# Shaping a helical minibinder for a PTS EIIA protein

The target is a PTS EIIA type-4 domain-containing protein from Lactobacillaceae, or possibly one domain of it: MKPNLLLLSHGKMAQEALNSAEMIAGKIENVAVVSMAADDGLSGTIAKIQAAVDPTVPTIALADLLGGTPCNSVVNVAATIPNLHVMAGLNLGMIIDYALSSEQDVDKLMQQLAQTGTQGVQIVKDDELDLDDLDE

The starting design is an 87-residue minibinder: MSLDEIMRAAKRILKEQFRELIKGMSEKKRRDALRAYRFLRRLAVRRLRSIREKFRNGEFSYEEASREVDIALRRARRALANLIKLL

Predicted structure:
């Protein structure tokens, strides 16, 4: 069974990223969102995470910003939930990659998402596009 | 059909879908579309390689691997159609 995905952000960023991914990939199952409101702080965000996580199901938490309160809050919760795994640096391509994947191994899926997320960050250049990519 | 043949057919189907979707587009728009296609194709190809590895190491039966290729192709085709339409 594919791990659950938990998206976290300052404000509504994670929810809107999910909405955008669903425009492309269609409805995405097994995804929950925690939006940190300005007055939630660490404790309020932790409470939202605890309400959203099923500790019996492997879950990848993907926060907007390493070191931000959403990320720190889910790291705190993960200290007591072995099935909860944490990443940061959420972007649209990672959600699409999750949607298109059937990978069930948490570690492999996290590595895959990290690769997609970092590869998607590029300076757009006027380069020659090689049609050989169409055959791979 | 072997798994390798099924995977090659899946890649070919996705490429032909892309060619159909860009018919009539300007050169500039085709270039933009090609970048979007490369993103989705990269994700699909990576999934197909993972399926092949699981088949070769015994984690997947032939039937499980074939099913997973079908799933990967359906997902990639839907995403491609939507993404190109939204360009």
């Amino acid at each position: 069974m594919k791990p659950n995905l938990l998206l976290l952000s300052h404000g509504k960023m994670a929810q809107e990223a999910l909405n955008s991914a669903e425009m492309i990939a269609g409805k995405i199952e097994n995804v929950a969102v925690v939006s940190m409101a300005a007055d939630d702080g660490l404790s309020g965000t932790i409470a939202k995470i605890q309400a959203a996580v099923d500790p019996t199901v492997p879950t990848i938490a993907l926060a907007d910003l390493l070191g931000g309160t959403p990320c720190n809050s889910v790291v705190n919760v993960a200290a007591t939930i072995p099935n909860l795994h944490v990443m940061a640096g959420l972007n649209l391509g990672m959600i699409i990659d999750y949607a298109l994947s059937s990978e069930q191994d948490v570690d492999k899926l996290m590595q895959q998402l990290a690769q997609t997320g970092t590869q998607g960050v590029q300076i757009v250049k006027d380069d020659e596009l090689d049609l050989d990519d169409l055959d791979e | 059909m072997s798994l390798d043949e099924i995977m090659r057919a899946a890649k070919r189907i996705l490429k032909e879908q892309f060619r159909e979707l860009i018919k009539g587009m300007s050169e500039k728009k085709r270039r933009d579309a090609l970048r979007a296609y490369r993103f989705l194709r990269r994700l699909a190809v990576r999934r197909l390689r993972s399926i092949r590895e699981k088949f070769r190491n015994g984690e997947f039966s032939y039937e499980e691997a074939s099913r997973e290729v079908d799933i990967a192709l359906r997902r990639a085709r839907r995403a491609l159609a939507n993404l190109i339409k939204l360009l």

The site includes a largely nonpolar helical surface around target Met23, Ile24, Ile96 and Leu100, and a polar loop carrying Ser101, Ser102 and Glu103. It extends to the target's acidic tail, which also presents Leu129, Leu131 and Leu134. All structures and binding effects described here are inferred by computation, not observed.

Each trial alters the parent sequence, the best design so far, and is compared with it. Substitutions carry forward only when the variant ranks higher.

## Around target Leu134

Trial 1. Binder Arg41, in helix 2, rests against target Leu134 and hydrogen-bonds to its backbone. What does R41P do?

Result: The variant ranks far lower. Pro41 still touches Leu134, but the hydrogen bond is gone. Proline lacks the amide hydrogen that a helix relies on, so a disturbed helix 2 probably outweighs the new tail contacts that form elsewhere.

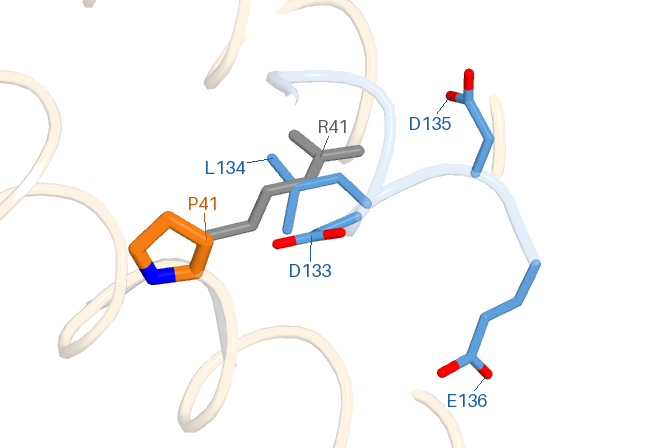
R41P beside target Asp133 to Glu136, with the old side chain gray, the new one orange and target residues blue. Here and below, any dashes link polar atoms that lie close in one sampled model; some don't hold up in repeat predictions, and the text doesn't count them.

Trial 2. Binder Phe18, in helix 1, also lies against target Leu134. What happens when F18L accompanies R41N?

Result: The ranking is essentially unchanged. Leu18 meets target Leu131, as does binder Arg19, while Asn41 has no lasting contact. Arginine's hydrogen bond seems dispensable here, which points to proline itself as the earlier problem.

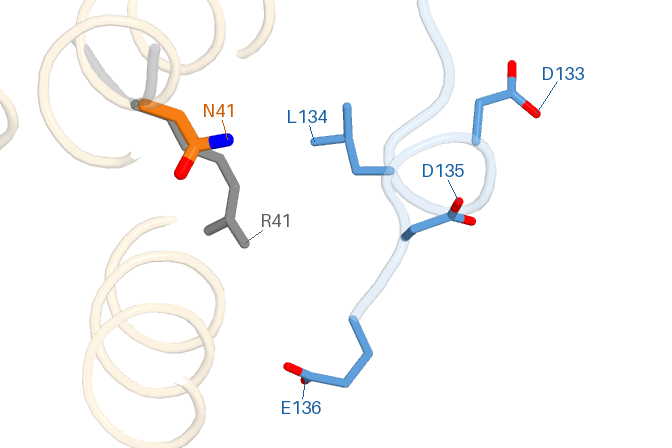
R41N with target Asp133, Leu134, Asp135 and Glu136.

## Around target Glu103 and Ile24

Trial 3. Binder Lys54, in helix 2, forms a salt bridge with target Glu103, while Ala76 in helix 3 has no regular partner. How do K54E and A76M fare?

Result: They come out about level with the parent sequence. Glu54 gives up the bridge, and Met76 reaches target Leu100. A loss and a gain may cancel, or neither may matter much.

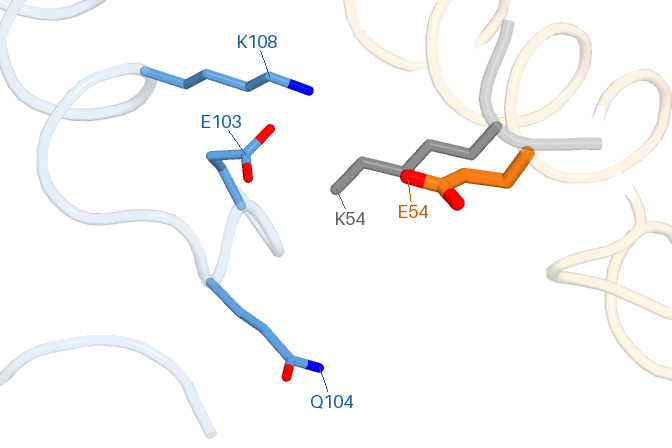
K54E near target Glu103, Gln104 and Lys108.

Trial 4. Binder Arg30, in helix 2, makes no consistent contact, and Leu83 in helix 3 sits against target Ile24. What follows from R30Q with L83W?

Result: This pair ranks higher and enters the parent sequence. Gln30 lies against target Leu131, Trp83 stays on Ile24, and binder Arg19 and Tyr37 add contacts with target Leu134. The broad indole ring may cover Ile24 better, or the tail may be better held; the trial cannot separate the two substitutions.

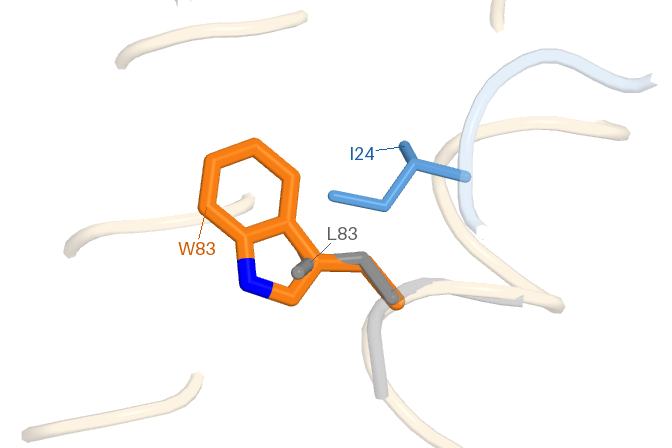
L83W against target Ile24.

## The tail near target Leu129

Trial 5. Binder Glu27, early in helix 2, has no stable contact with the target. Does reversing its charge with E27R matter?

Result: The prediction hardly moves. Arg27 only grazes target Leu131. A positive charge might suit an acidic tail, but this one finds no salt bridge, which may be why it adds nothing.

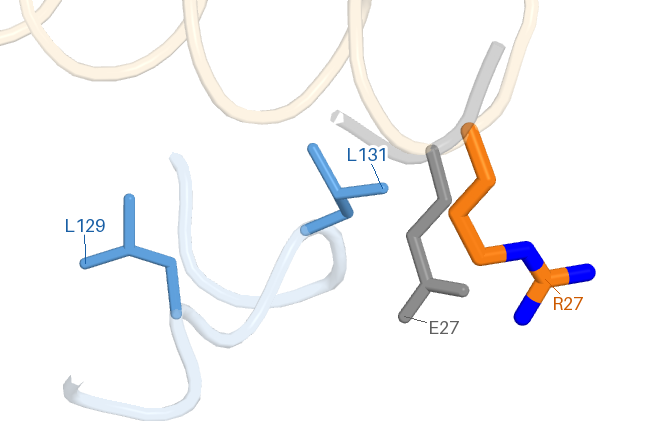
E27R near target Leu129 and Leu131.

Trial 6. In the parent sequence, binder Arg35 in helix 2 just brushes target Val124, Lys125 and Asp126. What is the effect of R35G?

Result: It comes out behind in the prediction. Gly35 loses those light contacts, although polar contacts appear farther along the helix. Glycine's flexibility may weaken helix 2, and removing a positive charge beside the acidic tail may also cost something.

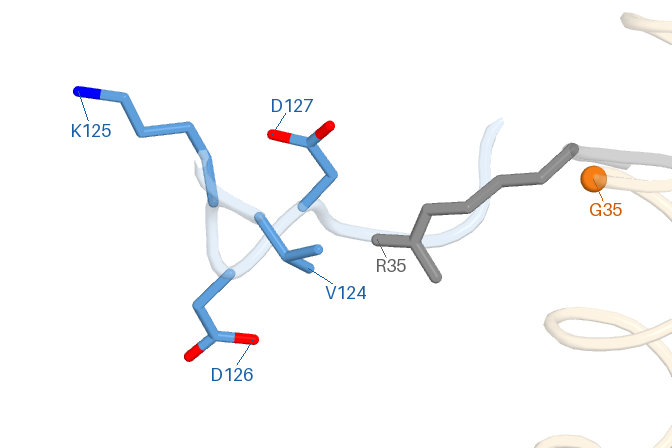
R35G alongside target Val124 to Asp127.

Trial 7. Its neighbor, binder Leu34, nestles against target Leu129. How does L34E compare?

Result: The design ranks lower. Glu34 sits near the negative charge of target Asp130, and binder Lys15, Phe18 and Arg19 all lose their packing against target Leu134. Trading a hydrophobic contact for repulsion plausibly shifts the tail away from helix 1.

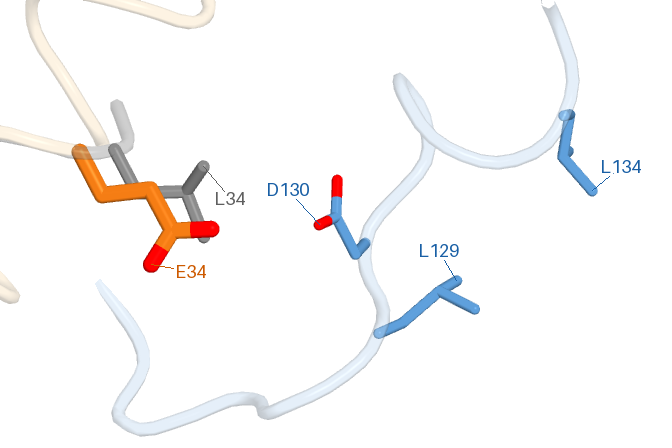
L34E among target Leu129, Asp130 and Leu134.

## The helical surface and adjoining loop

Trial 8. In binder helix 2, Leu40 lightly touches target Ile96 and Leu100, while Glu27 has no partner on the target. Where do E27Q and L40K together leave the design?

Result: It falls far behind, and the binder can no longer be placed reliably on the target. There are thus no new contacts to interpret. Since position 27 tolerates arginine, suspicion falls on Lys40, which would bring a charge to a nonpolar surface, though it is not tested alone.

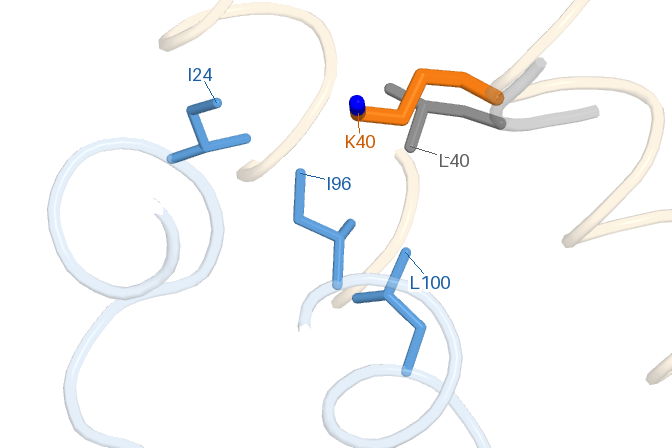
L40K with target Ile24, Ile96 and Leu100.

Trial 9. Binder Arg78, in helix 3, skims target Ile24 and Ala25. What does the shorter, neutral side chain of R78N bring?

Result: The two designs rank about equally. Asn78 makes the same glancing contacts, suggesting that arginine's length and charge contribute little here.

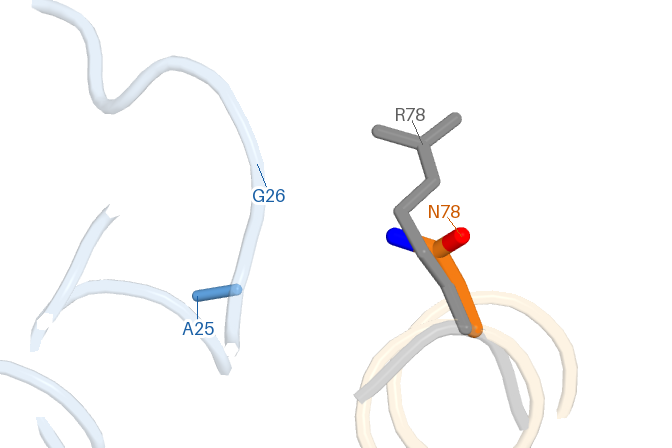
R78N near target Ala25 and Gly26.

Trial 10. Binder Glu68, also in helix 3, hydrogen-bonds to target Ser102. How does the design respond to E68S?

Result: It holds roughly the same rank. Ser68 makes no persistent contact, so the bond appears expendable, perhaps because water can replace it.

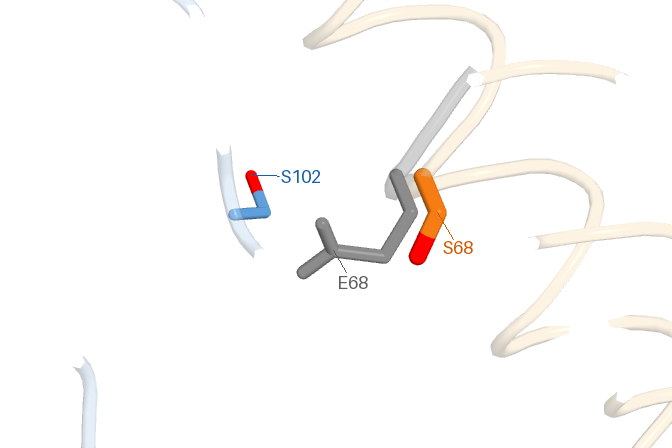
E68S and target Ser102.

Trial 11. From helix 2, binder Arg47 leans on that same target Ser102. What comes of the charge reversal R47D?

Result: The substitution comes out ahead in the prediction and joins the parent sequence. Asp47 fits against target Ser101 and Ser102, hydrogen-bonding to both the backbone and side chain of Ser102, while binder Arg75 gives up its bond to that serine. A short carboxylate seems well placed to accept the loop's hydrogen bonds.

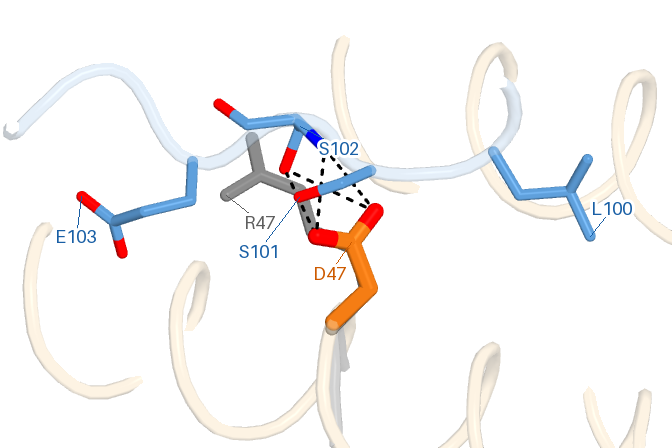
R47D beside target Leu100, Ser101, Ser102 and Glu103.

Trial 12. Binder Arg42, in helix 2, hydrogen-bonds to target Gln119, and Leu86, at the end of helix 3, contacts target Met23. What do R42A and L86P do together?

Result: They rank far lower. Neither new residue keeps a contact, and binder Phe39 comes away from target Gly93 and Ile96. The missing hydrogen bond, the lost nonpolar packing and proline's disturbance of the helix end could each contribute.

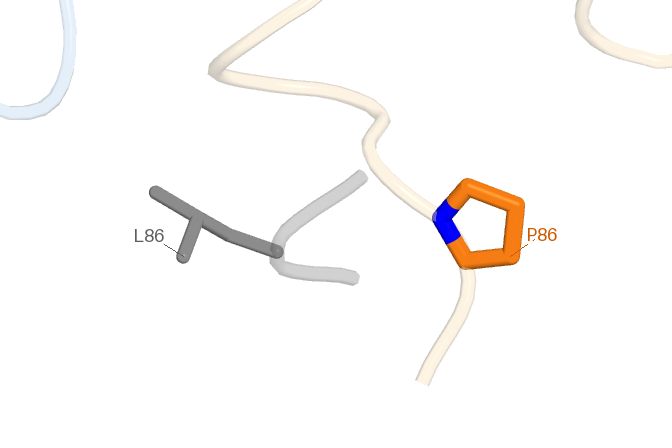
L86P, with the old binder superimposed on the new pose and no target residue near enough to draw.

Trial 13. Binder Leu43, in helix 2, now lies against target Asp97, with binder Leu86 still on target Met23. What if both turn aromatic, through L43F and L86F?

Result: The prediction puts this variant far behind. Phe43 touches target Asp97 and Thr116, and Phe86 keeps Met23, but binder Phe39 loses target Gly93, Ile96 and Thr116. A larger ring one helical turn away may crowd Phe39 out, although position 86 could share the blame.

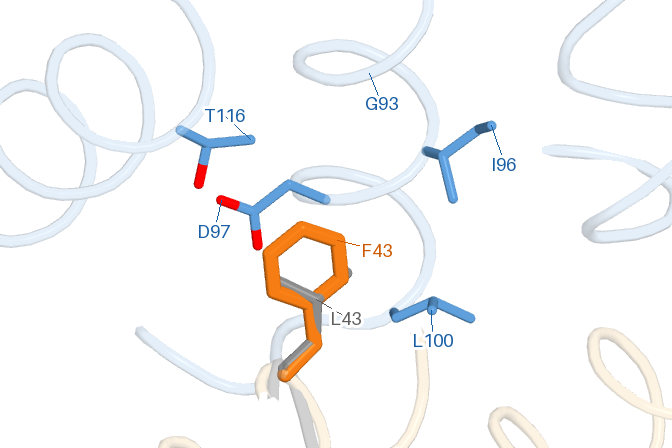
L43F among target Gly93, Ile96, Asp97, Leu100 and Thr116.

Trial 14. Binder Asp47 hydrogen-bonds to target Ser102, and Ala79 in helix 3 sits against target Ile24 and Leu100. How does D47I with A79W turn out?

Result: This design ranks much lower. Trp79 adds contacts with target Ala25 and Ala99, including a hydrogen bond to the Ala25 backbone. Ile47 touches target Leu100 and Ser101 but loses the Ser102 bonds, and binder Ser50 and Lys54 let go of target Glu103. Extra packing apparently cannot replace the loop's polar network, and tryptophan may also be too bulky here.

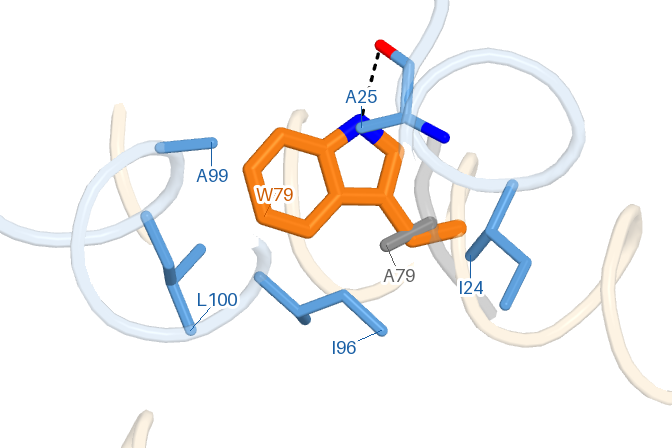
A79W with target Ile24, Ala25, Ile96, Ala99 and Leu100.

## The tail's tip and target Glu103

Trial 15. Binder Tyr37, in helix 2, presses against target Leu134 and hydrogen-bonds to its backbone. What does Y37K do beside the acidic tail?

Result: It ranks lower. Lys37 bonds to the backbones of target Leu134 and Glu136 but loses the packing against the leucine. The aromatic surface is probably worth more than the added polar contact.

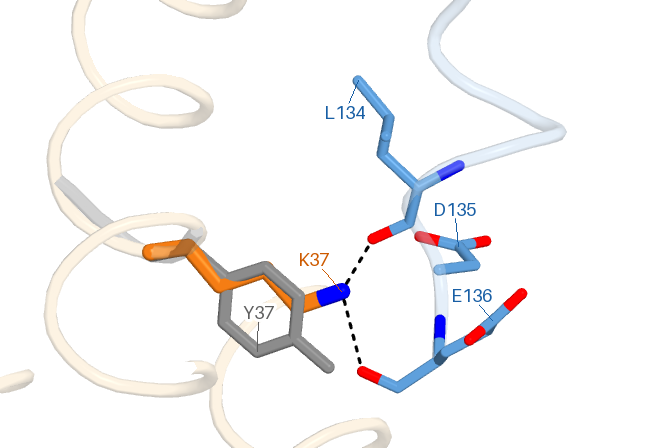
Y37K near target Leu134, Asp135 and Glu136.

Trial 16. Binder Lys54 still forms its salt bridge with target Glu103, and binder Ala76 now just reaches target Leu100. Where do K54Y and A76V place the design?

Result: It comes out ahead, and both substitutions are kept. Tyr54 lies against Glu103 and hydrogen-bonds to it, while Val76 remains in marginal contact with Leu100. Binder Ile51 also meets target Ser102, and binder Arg46 regains a hydrogen bond to target Gln115. Tyrosine's ring and hydroxyl may suit the loop, but neither substitution is tested alone.

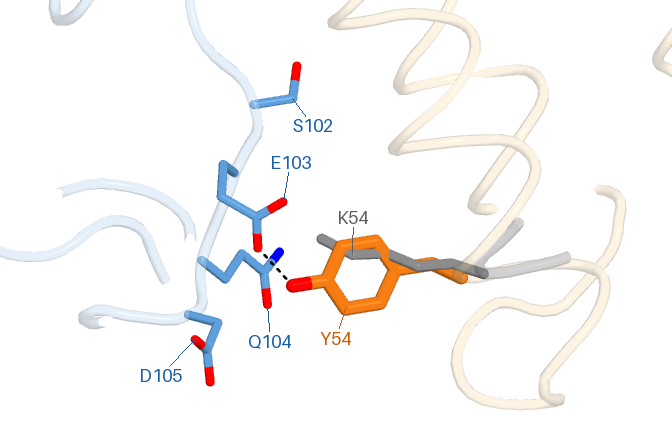
K54Y beside target Ser102, Glu103, Gln104 and Asp105.

## The whole interface

The best design carries R30Q, R47D, K54Y, A76V and L83W. It ranks far higher than the start, and its interface is predicted with confidence.

Its sequence is: MSLDEIMRAAKRILKEQFRELIKGMSEKKQRDALRAYRFLRRLAVRDLRSIREYFRNGEFSYEEASREVDIALRRVRRALANWIKLL

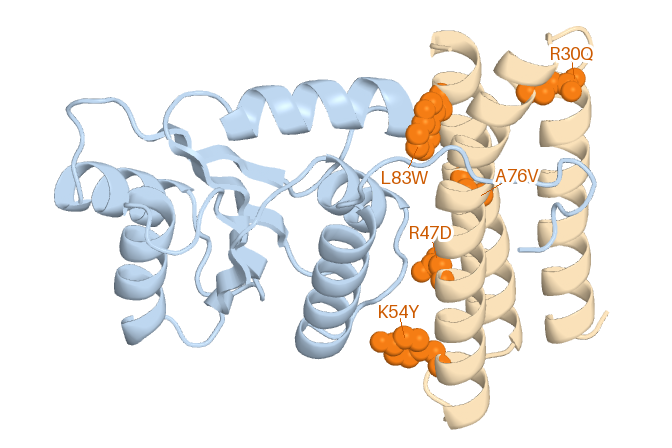
The final complex, with the target pale blue, the binder pale orange and side chains that differ from the start as orange spheres.

What does this target want from a binder? Along its tail, the predictions favor hydrophobic side chains for the leucines despite the surrounding acid: binder Leu34 on target Leu129 and Leu131, and binder Tyr37 on target Leu134. Basic residues fit alongside, with binder Lys15 and Arg41 pairing with target Asp135 and binder Arg35 bonding to the tail's backbone.

On the helical surface, the favored designs keep binder Phe39 seated on target Gly93 and Ile96, with leucines at binder positions 40, 43 and 86. A small Ala79 and a large Trp83 from the binder share target Ile24. These preferences are less certain, because they rest on paired substitutions.

At the loop, the predictions favor a short hydrogen-bond acceptor, binder Asp47, facing target Ser102 and, more tentatively, binder Tyr54 against target Glu103. Binder positions 27, 68 and 78 appear tolerant. The predictions argue against proline or glycine within helix 2, charged replacements for its hydrophobic contact residues, an acid beside target Asp130, and added bulk that comes at the expense of Phe39's packing or the hydrogen bonds to the loop.